The surface that this binder covered on NrdR, a bacterial transcriptional repressor, was mostly helical, with strand and loop segments alongside. It mixed aliphatic and aromatic side chains with charged ones, many of them lysines.

The target sequence was: MKCPFCCNEETKVVDKRDNKEDSSIRRRRECLKCNKRFTTYERIEKADLSIEKKDGSLERFDTEKILKGIKKAVDDEKIPEEEIEEFIEEVERYVFNKDDIVKSEEIGLMVLDWLKTKDSLAYIRFASVYKDFKNLDEIVDEIKDIQKI

The starting design, a 69-residue minibinder, was: SFAEYFSIKQLRELIAILEDVRNILPNKKDLMDFIDYKDPEKDAKRMQRAHDDLIAMAKSFLEEKIANQ

A model of the two together, with the target as the first chain:
């Protein structure tokens, strides 16, 4: 690890903390040449994760697409942004920890189940795209199912 | 028929939900791409037309119910 102050490549770790929530390692380092200290973070690169689409092709897992979709379903801040971000982290953990490749439908169902507990209107908005309602009976059944909760 | 299932108040609420969904569908392109809709713009327009038909049907039931009060 190069020192950001003098470019010397020899540094020592003087403190280490594990962040169990996001599987990162925070290290306090000291340059062996100039003695200045700096902090580094080590985490797994999540951009390499993939999901399987319905046609069997692979697509890069991109939480920004999920986040944008949820935000458009959730009108006027009824769900705090922190709760949306917590859910996105849960989806990331699910995809990262799955032994088999995750299918895009599994993620869609996770979003539906989460919205159902958070905001009924957002749930119906998202479900209208996900389930592609063709008749009034389908929409009525969804509304009745929400009200049973 | 649907008119027998719902009160006037419930039909108005259903229509409001259908109109809300219909109006936001163009803004769901990122989600449609994620859910494997191959042509999000075409599919959003198709869903808007389907919702327009559903809204017209629900409004017809509402008018029938009001007339039968």
């Amino acid at each position: 690890m190069k020192c950001p102050f003098c470019c010397n490549e020899e540094t020592k770790v003087v403190d280490k903390r594990d962040n169990k929530e996001d599987s990162s390692i925070r290290r306090r380092r000291e340059c062996l040449k100039c003695n200045k200290r700096f902090t580094t973070y080590e985490r797994i690169e999540k951009a390499d994760l993939s999901i399987e689409k319905k046609d069997g092709s692979l697509e890069r897992f991109d939480t920004e697409k999920i986040l944008k979709g949820i935000k458009k379903a959730v009108d006027d801040e009824k769900i705090p942004e922190e709760e949306i971000e917590e859910f996105i982290e849960e989806v990331e953990r699910y995809v990262f920890n799955k032994d088999d490749i995750v299918k895009s439908e599994e993620i869609g169902l996770m979003v539906l189940d989460w919205l159902k507990t958070k905001d009924s209107l957002a749930y119906i908005r998202f479900a209208s795209v996900y389930k592609d309602f063709k008749n009034l009976d389908e929409i009525v059944d969804e509304i009745k199912d929400i009200q049973k909760i | 028929s649907f008119a027998e299932y719902f009160s006037i108040k419930q039909l108005r609420e259903l229509i409001a939900i259908l109109e809300d969904v219909r109006n936001i569908l163009p803004n769901k392109k990122d989600l449609m791409d994620f859910i494997d809709y191959k042509d999000p713009e075409k599919d959003a327009k198709r869903m808007q037309r389907a919702h327009d038909d559903l809204i017209a049907m629900a409004k017809s039931f509402l008018e029938e119910k009001i007339a039968n009060q």

All structures and outcomes here were computed, so each verdict reflects a prediction and never an assay. Each round made one change to the working design, meaning the best binder so far, and only improvements were carried forward.

Round 1 made N27→E in the binder's first helix, where the asparagine only grazed the target's K72. The variant was predicted to match the working design. The glutamate formed a salt bridge with K72, but binder D30 lost contact with target K68, which may have offset the gain.

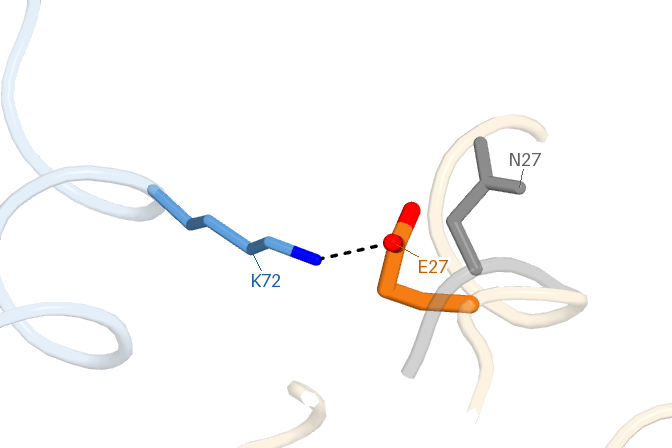
N27→E beside target K72, with the old binder laid onto the new pose, the old side chain gray, the new one orange and target residues blue. Here and below, any dashes link polar atoms that lie close in one sampled model; only those that persist from model to model count as bonds in the text.

Round 2 tried R46→K in the second helix, where the arginine formed a salt bridge with target D132 and lay near the like-charged K134. The lysine variant underperformed the working design in predicted binding. It could not be placed reliably on the target, so its contacts were unknown. Arginine's longer reach and broad guanidinium group may have mattered beyond its charge.

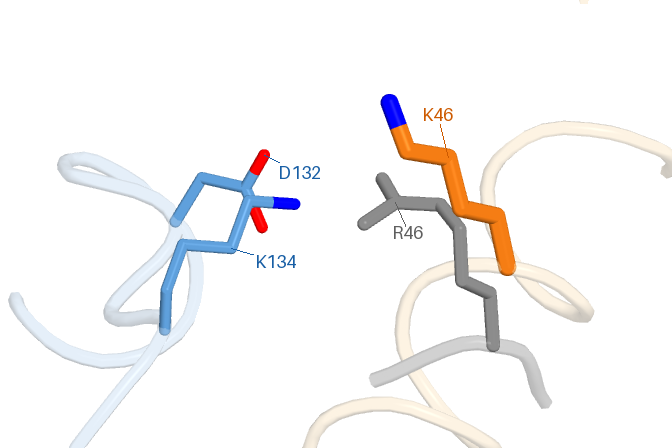
R46→K with target D132 and K134.

Round 3 introduced I24→M at a first-helix position that rested against target R125. The modelled interaction was essentially unaffected. Methionine left R125 and merely brushed target K72, while binder Y5 and F6 picked up target K144 and I143, respectively, perhaps in compensation.

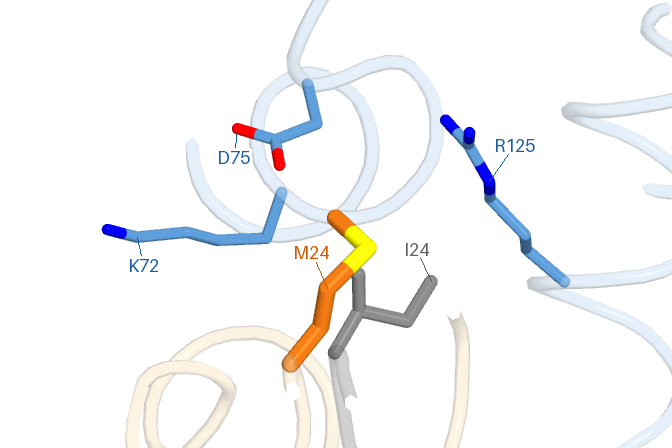
I24→M with target K72, D75 and R125.

Round 4 replaced the same isoleucine on R125 with a polar residue, I24→Q. Computed binding was about unaltered. Glutamine only skimmed target D75, binder Y5 gained contacts with target V140, I143 and K144, and binder Y37 stopped packing against target V129. With two substitutes tolerated, the isoleucine's contact seemed dispensable.

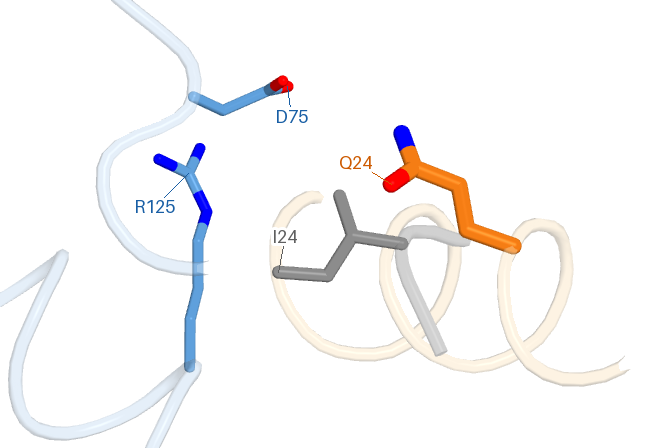
I24→Q with target D75 and R125.

Round 5 returned to the asparagine at the edge of target K72 with N27→V. Predicted binding strength seemed level with the working design. Valine made the same glancing contact, suggesting that this position was too peripheral for its chemistry to count for much.

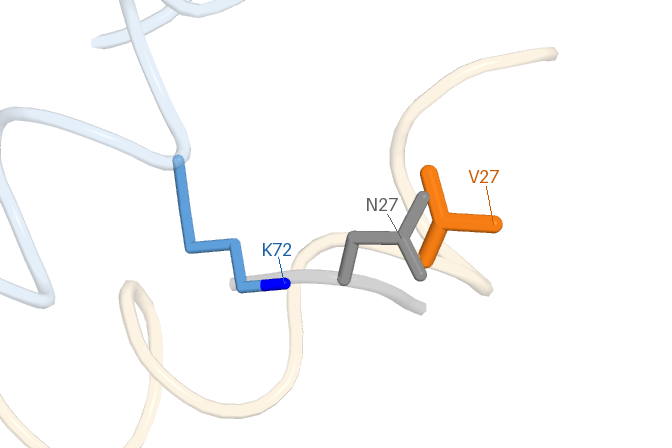
N27→V with target K72.

Round 6 made L31→K in the first helix, where the leucine nestled against target G69, F126 and V129. In the prediction, this looked like a step backward. No dependable bound arrangement emerged. A likely reason is that burying lysine on a nonpolar patch strips water from its charge without offering a partner in return.

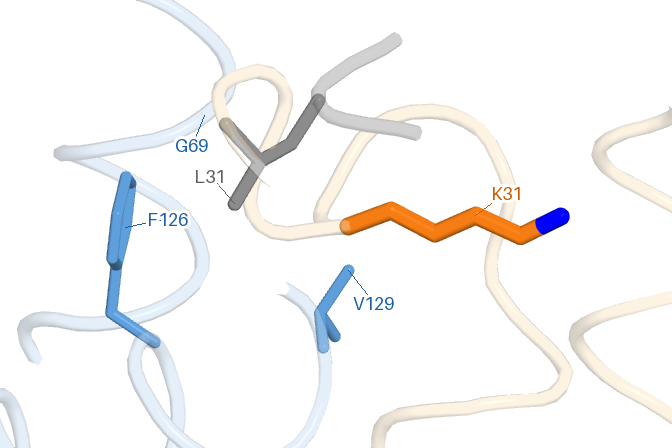
L31→K, laid onto the earlier design's pose, with target G69, F126 and V129.

Round 7 tried I35→F one helical turn along, where the isoleucine touched target F126, V129 and Y130. The variant was predicted to outperform the working design by a wide margin, and it took over that role. The ring kept F126 and Y130, gave up V129 and reached target G108. Because glycine has no side chain, it may have left room that a large, flat ring could fill beside two aromatic neighbours. Elsewhere, binder L14, I17 and D20 gained target V140, I143 and L121, respectively, while binder K28 and D30 lost contacts with K72 and K68. The benefit may therefore have extended beyond one pocket.

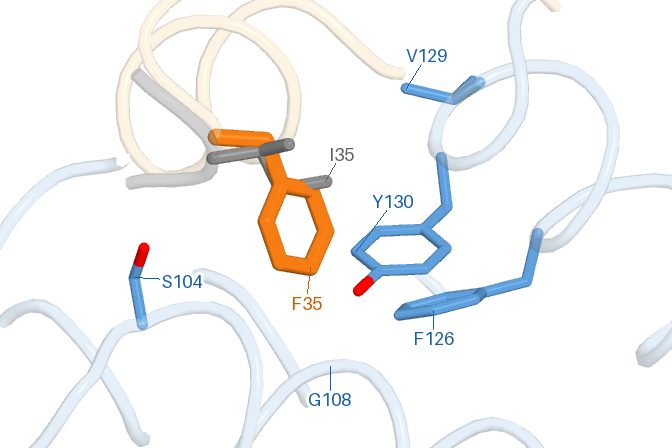
I35→F with target S104, G108, F126, V129 and Y130.

Round 8 made F2→K in the binder's N-terminal loop, where the phenylalanine lay against target L136 and V140. This version fell short of the working design in modelled binding. Lysine scarcely reached target D137, and binder K28 lost a salt bridge to target D76. Some new packing appeared elsewhere, but it apparently did not repay the loss of the ring's hydrophobic contacts.

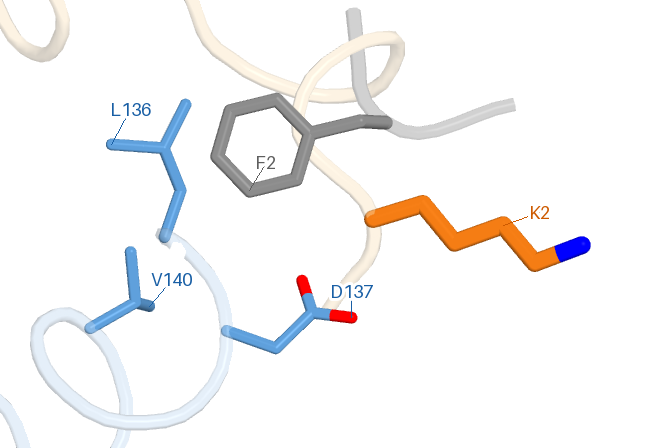
F2→K with target L136, D137 and V140.

Round 9 introduced F34→E in the first helix, where the ring sat among target I51, I66, S104 and I107. The predicted interaction suffered badly. The variant had no trustworthy placement from which to read contacts, but a carboxylate would probably fill this isoleucine-lined site poorly and be costly to bury there.

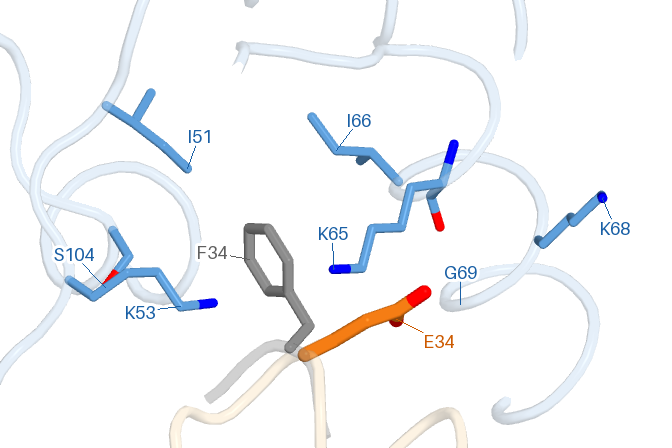
F34→E with target residues including I51, I66 and S104.

Round 10 tried D36→G in the loop after that helix. The aspartate had lain against target K53 and K54, with a salt bridge to the former and a hydrogen bond to the latter's backbone. Computed binding came out about the same. Glycine hardly touched those lysines or D55, while binder K28 and D30 shifted partners, with D30 now pairing with target K68. The aspartate's polar contacts thus seemed replaceable, as exposed ones often are.

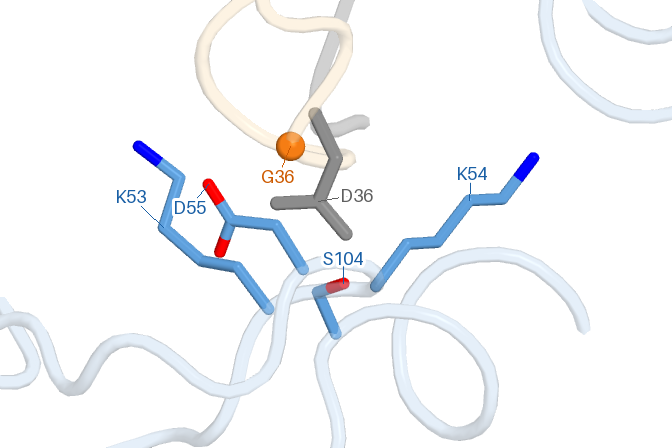
D36→G with target K53, K54, D55 and S104.

Round 11 made F34→Y, adding a hydroxyl to the ring that contacted target I51, I66, S104 and I107. Predicted binding strength seemed lower than for the working design. Of those partners, tyrosine retained only I66. Together with the glutamate result, this suggested a snug site with little tolerance for polar groups.

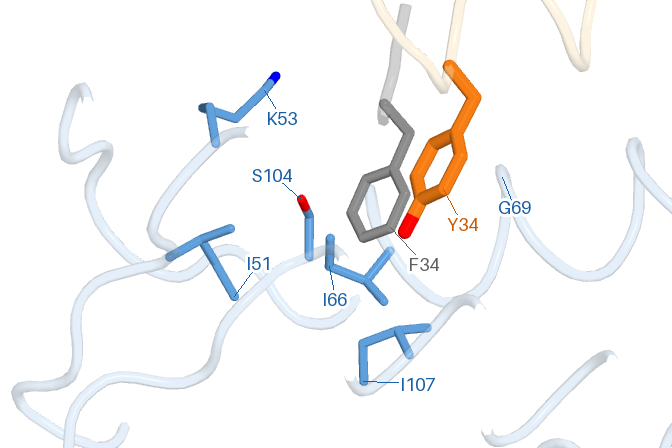
F34→Y with target residues including I51, I66, S104 and I107.

Round 12 tested D36→H, again replacing the aspartate that engaged target K53 and K54. As modelled, the variant looked like a setback. Histidine leaned on K54 without the salt bridge or the hydrogen bond. Since glycine had shed both harmlessly, their absence alone was an unlikely cause, and the bulkier ring may have fitted this loop poorly.

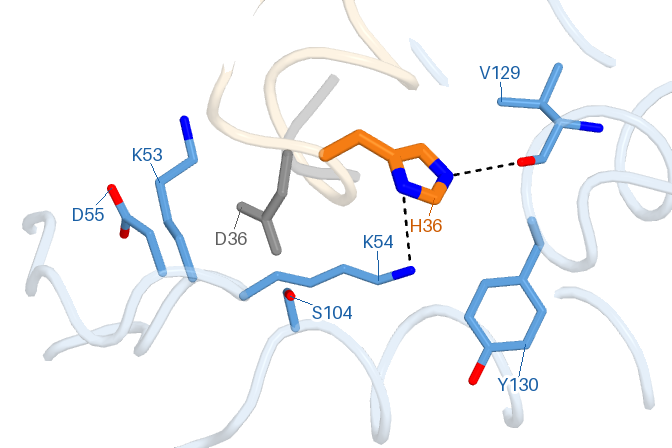
D36→H with target residues including K53, K54 and D55.

Round 13 made K38→S at a binder loop position with no persistent target contact. The working design was predicted to remain by far the better binder. Serine found no lasting partner either. Binder K28 traded target A73 and D76 for K72, but a similar shift had been tolerated in round 10, so the contacts did not explain this large loss.

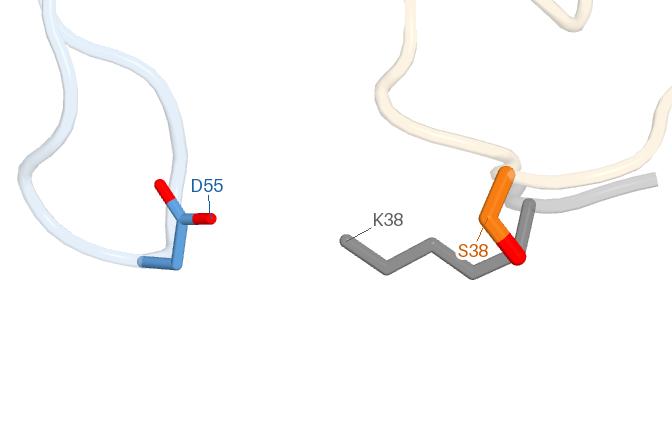
K38→S with target D55.

Round 14 tried L54→F in the second helix, where the leucine met target N135 and L136. The binder carrying it did better in predicted binding and became the working design, with F35 retained. Phenylalanine kept both partners and extended to target F133 and K134, and this wider engagement of the loop may have helped. The binder's N-terminus also rearranged: S1 and the backbone of F2 hydrogen-bonded to target D137, while F2 left L136 and V140.

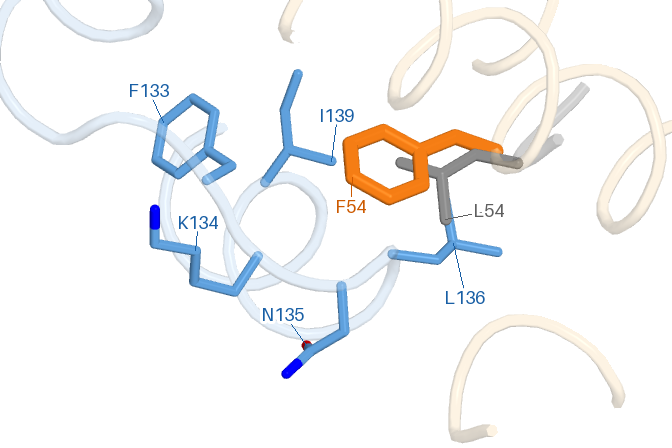
L54→F with target F133, K134, N135, L136 and I139.

Round 15 introduced E13→H in the first helix, where the glutamate touched the target's terminal I149. The computed interaction hardly moved. Histidine lay against target K148 and hydrogen-bonded to its backbone, while binder F6 and I17 lost target K144 and I149, respectively. It appeared to be an even trade.

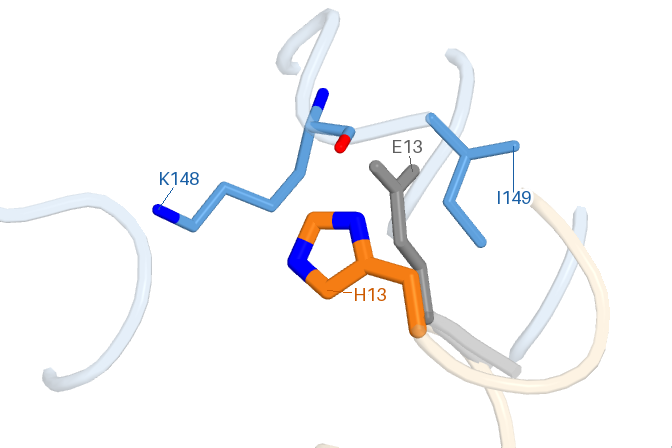
E13→H with target K148 and I149.

Round 16 made K28→L in the first helix, where the lysine by then held no stable contact with the target. Tighter binding was computed, and the change joined F35 and F54 in the working design. Leucine settled against target K72, A73, R125 and V129, and binder F34 gained contacts with target I51 and F61. Lysine and arginine have nonpolar stems beneath their charged tips, so this patch plausibly welcomed a hydrophobic residue more than another positive charge.

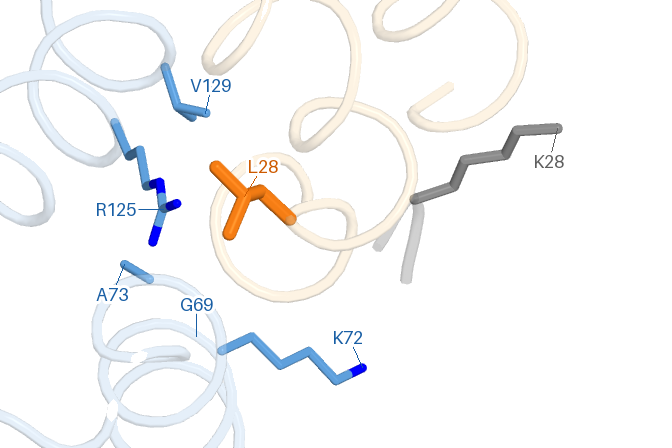
K28→L, with the old binder laid onto the new pose, beside target G69, K72, A73, R125 and V129.

Round 17 repeated I24→Q in this newer background, where the isoleucine still rested on target R125. Expected binding strength seemed on a par with the working design. This time glutamine preserved the R125 contact, again suggesting that the position did not need isoleucine in particular.

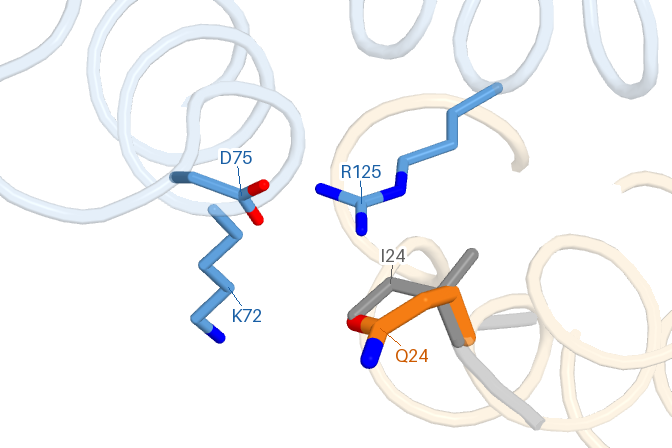
I24→Q with target K72, D75 and R125.

Round 18 tried F54→N, removing the ring that spanned target F133 through L136. The prediction looked like a wash, so phenylalanine stayed. Asparagine touched N135 and L136 and hydrogen-bonded to the backbone of L136, which binder A3 also reached. An aromatic ring was evidently not required, and a backbone hydrogen bond may have served as well as broader packing.

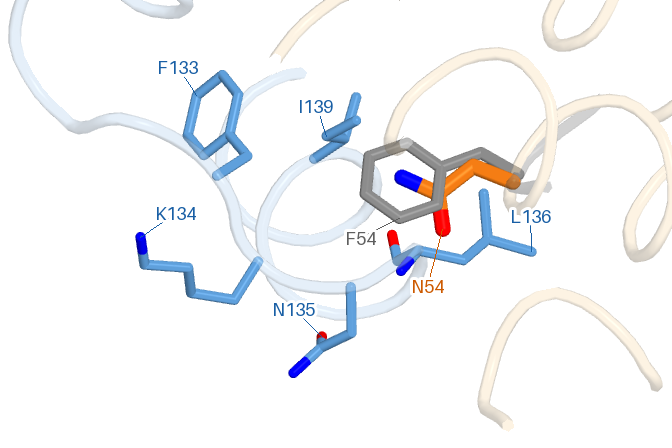
F54→N with target F133, K134, N135, L136 and I139.

The best design of the series carried K28→L + I35→F + L54→F. It was predicted to bind far better than the start, with a confidently modelled interface.

Its sequence was: SFAEYFSIKQLRELIAILEDVRNILPNLKDLMDFFDYKDPEKDAKRMQRAHDDFIAMAKSFLEEKIANQ

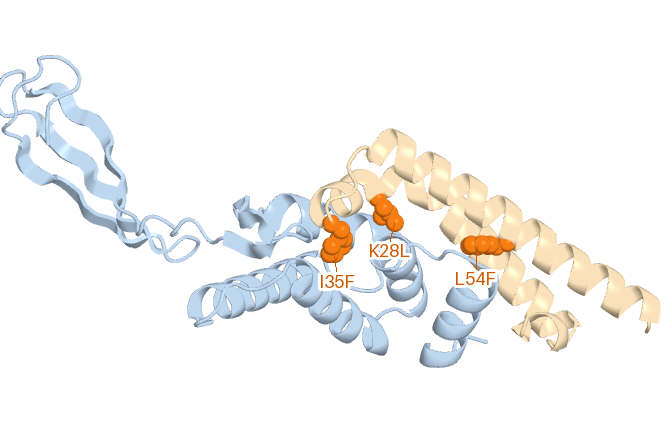
The whole final complex, with the target pale blue, the binder pale orange and the side chains that differ from the start as orange spheres.

Overall, the predictions favored a hydrophobic face on the binder's first helix: leucine at 28 against target A73, V129 and the neighbouring basic side chains, leucine at 31 over G69 and F126, phenylalanine at 34 among the target's isoleucines, and phenylalanine at 35 beside G108, F126 and Y130. Around that core, they preferred arginine to lysine at binder position 46, opposite target D132, and either phenylalanine or asparagine at 54. Binder positions 13, 24 and 27 tolerated the substitutes tried, and 36 accepted aspartate or glycine. The changes to avoid, by these predictions, were lysine at 2 or 31, a charge or even a hydroxyl at 34, histidine at 36, and serine in place of K38, which mattered despite having no steady partner on the target.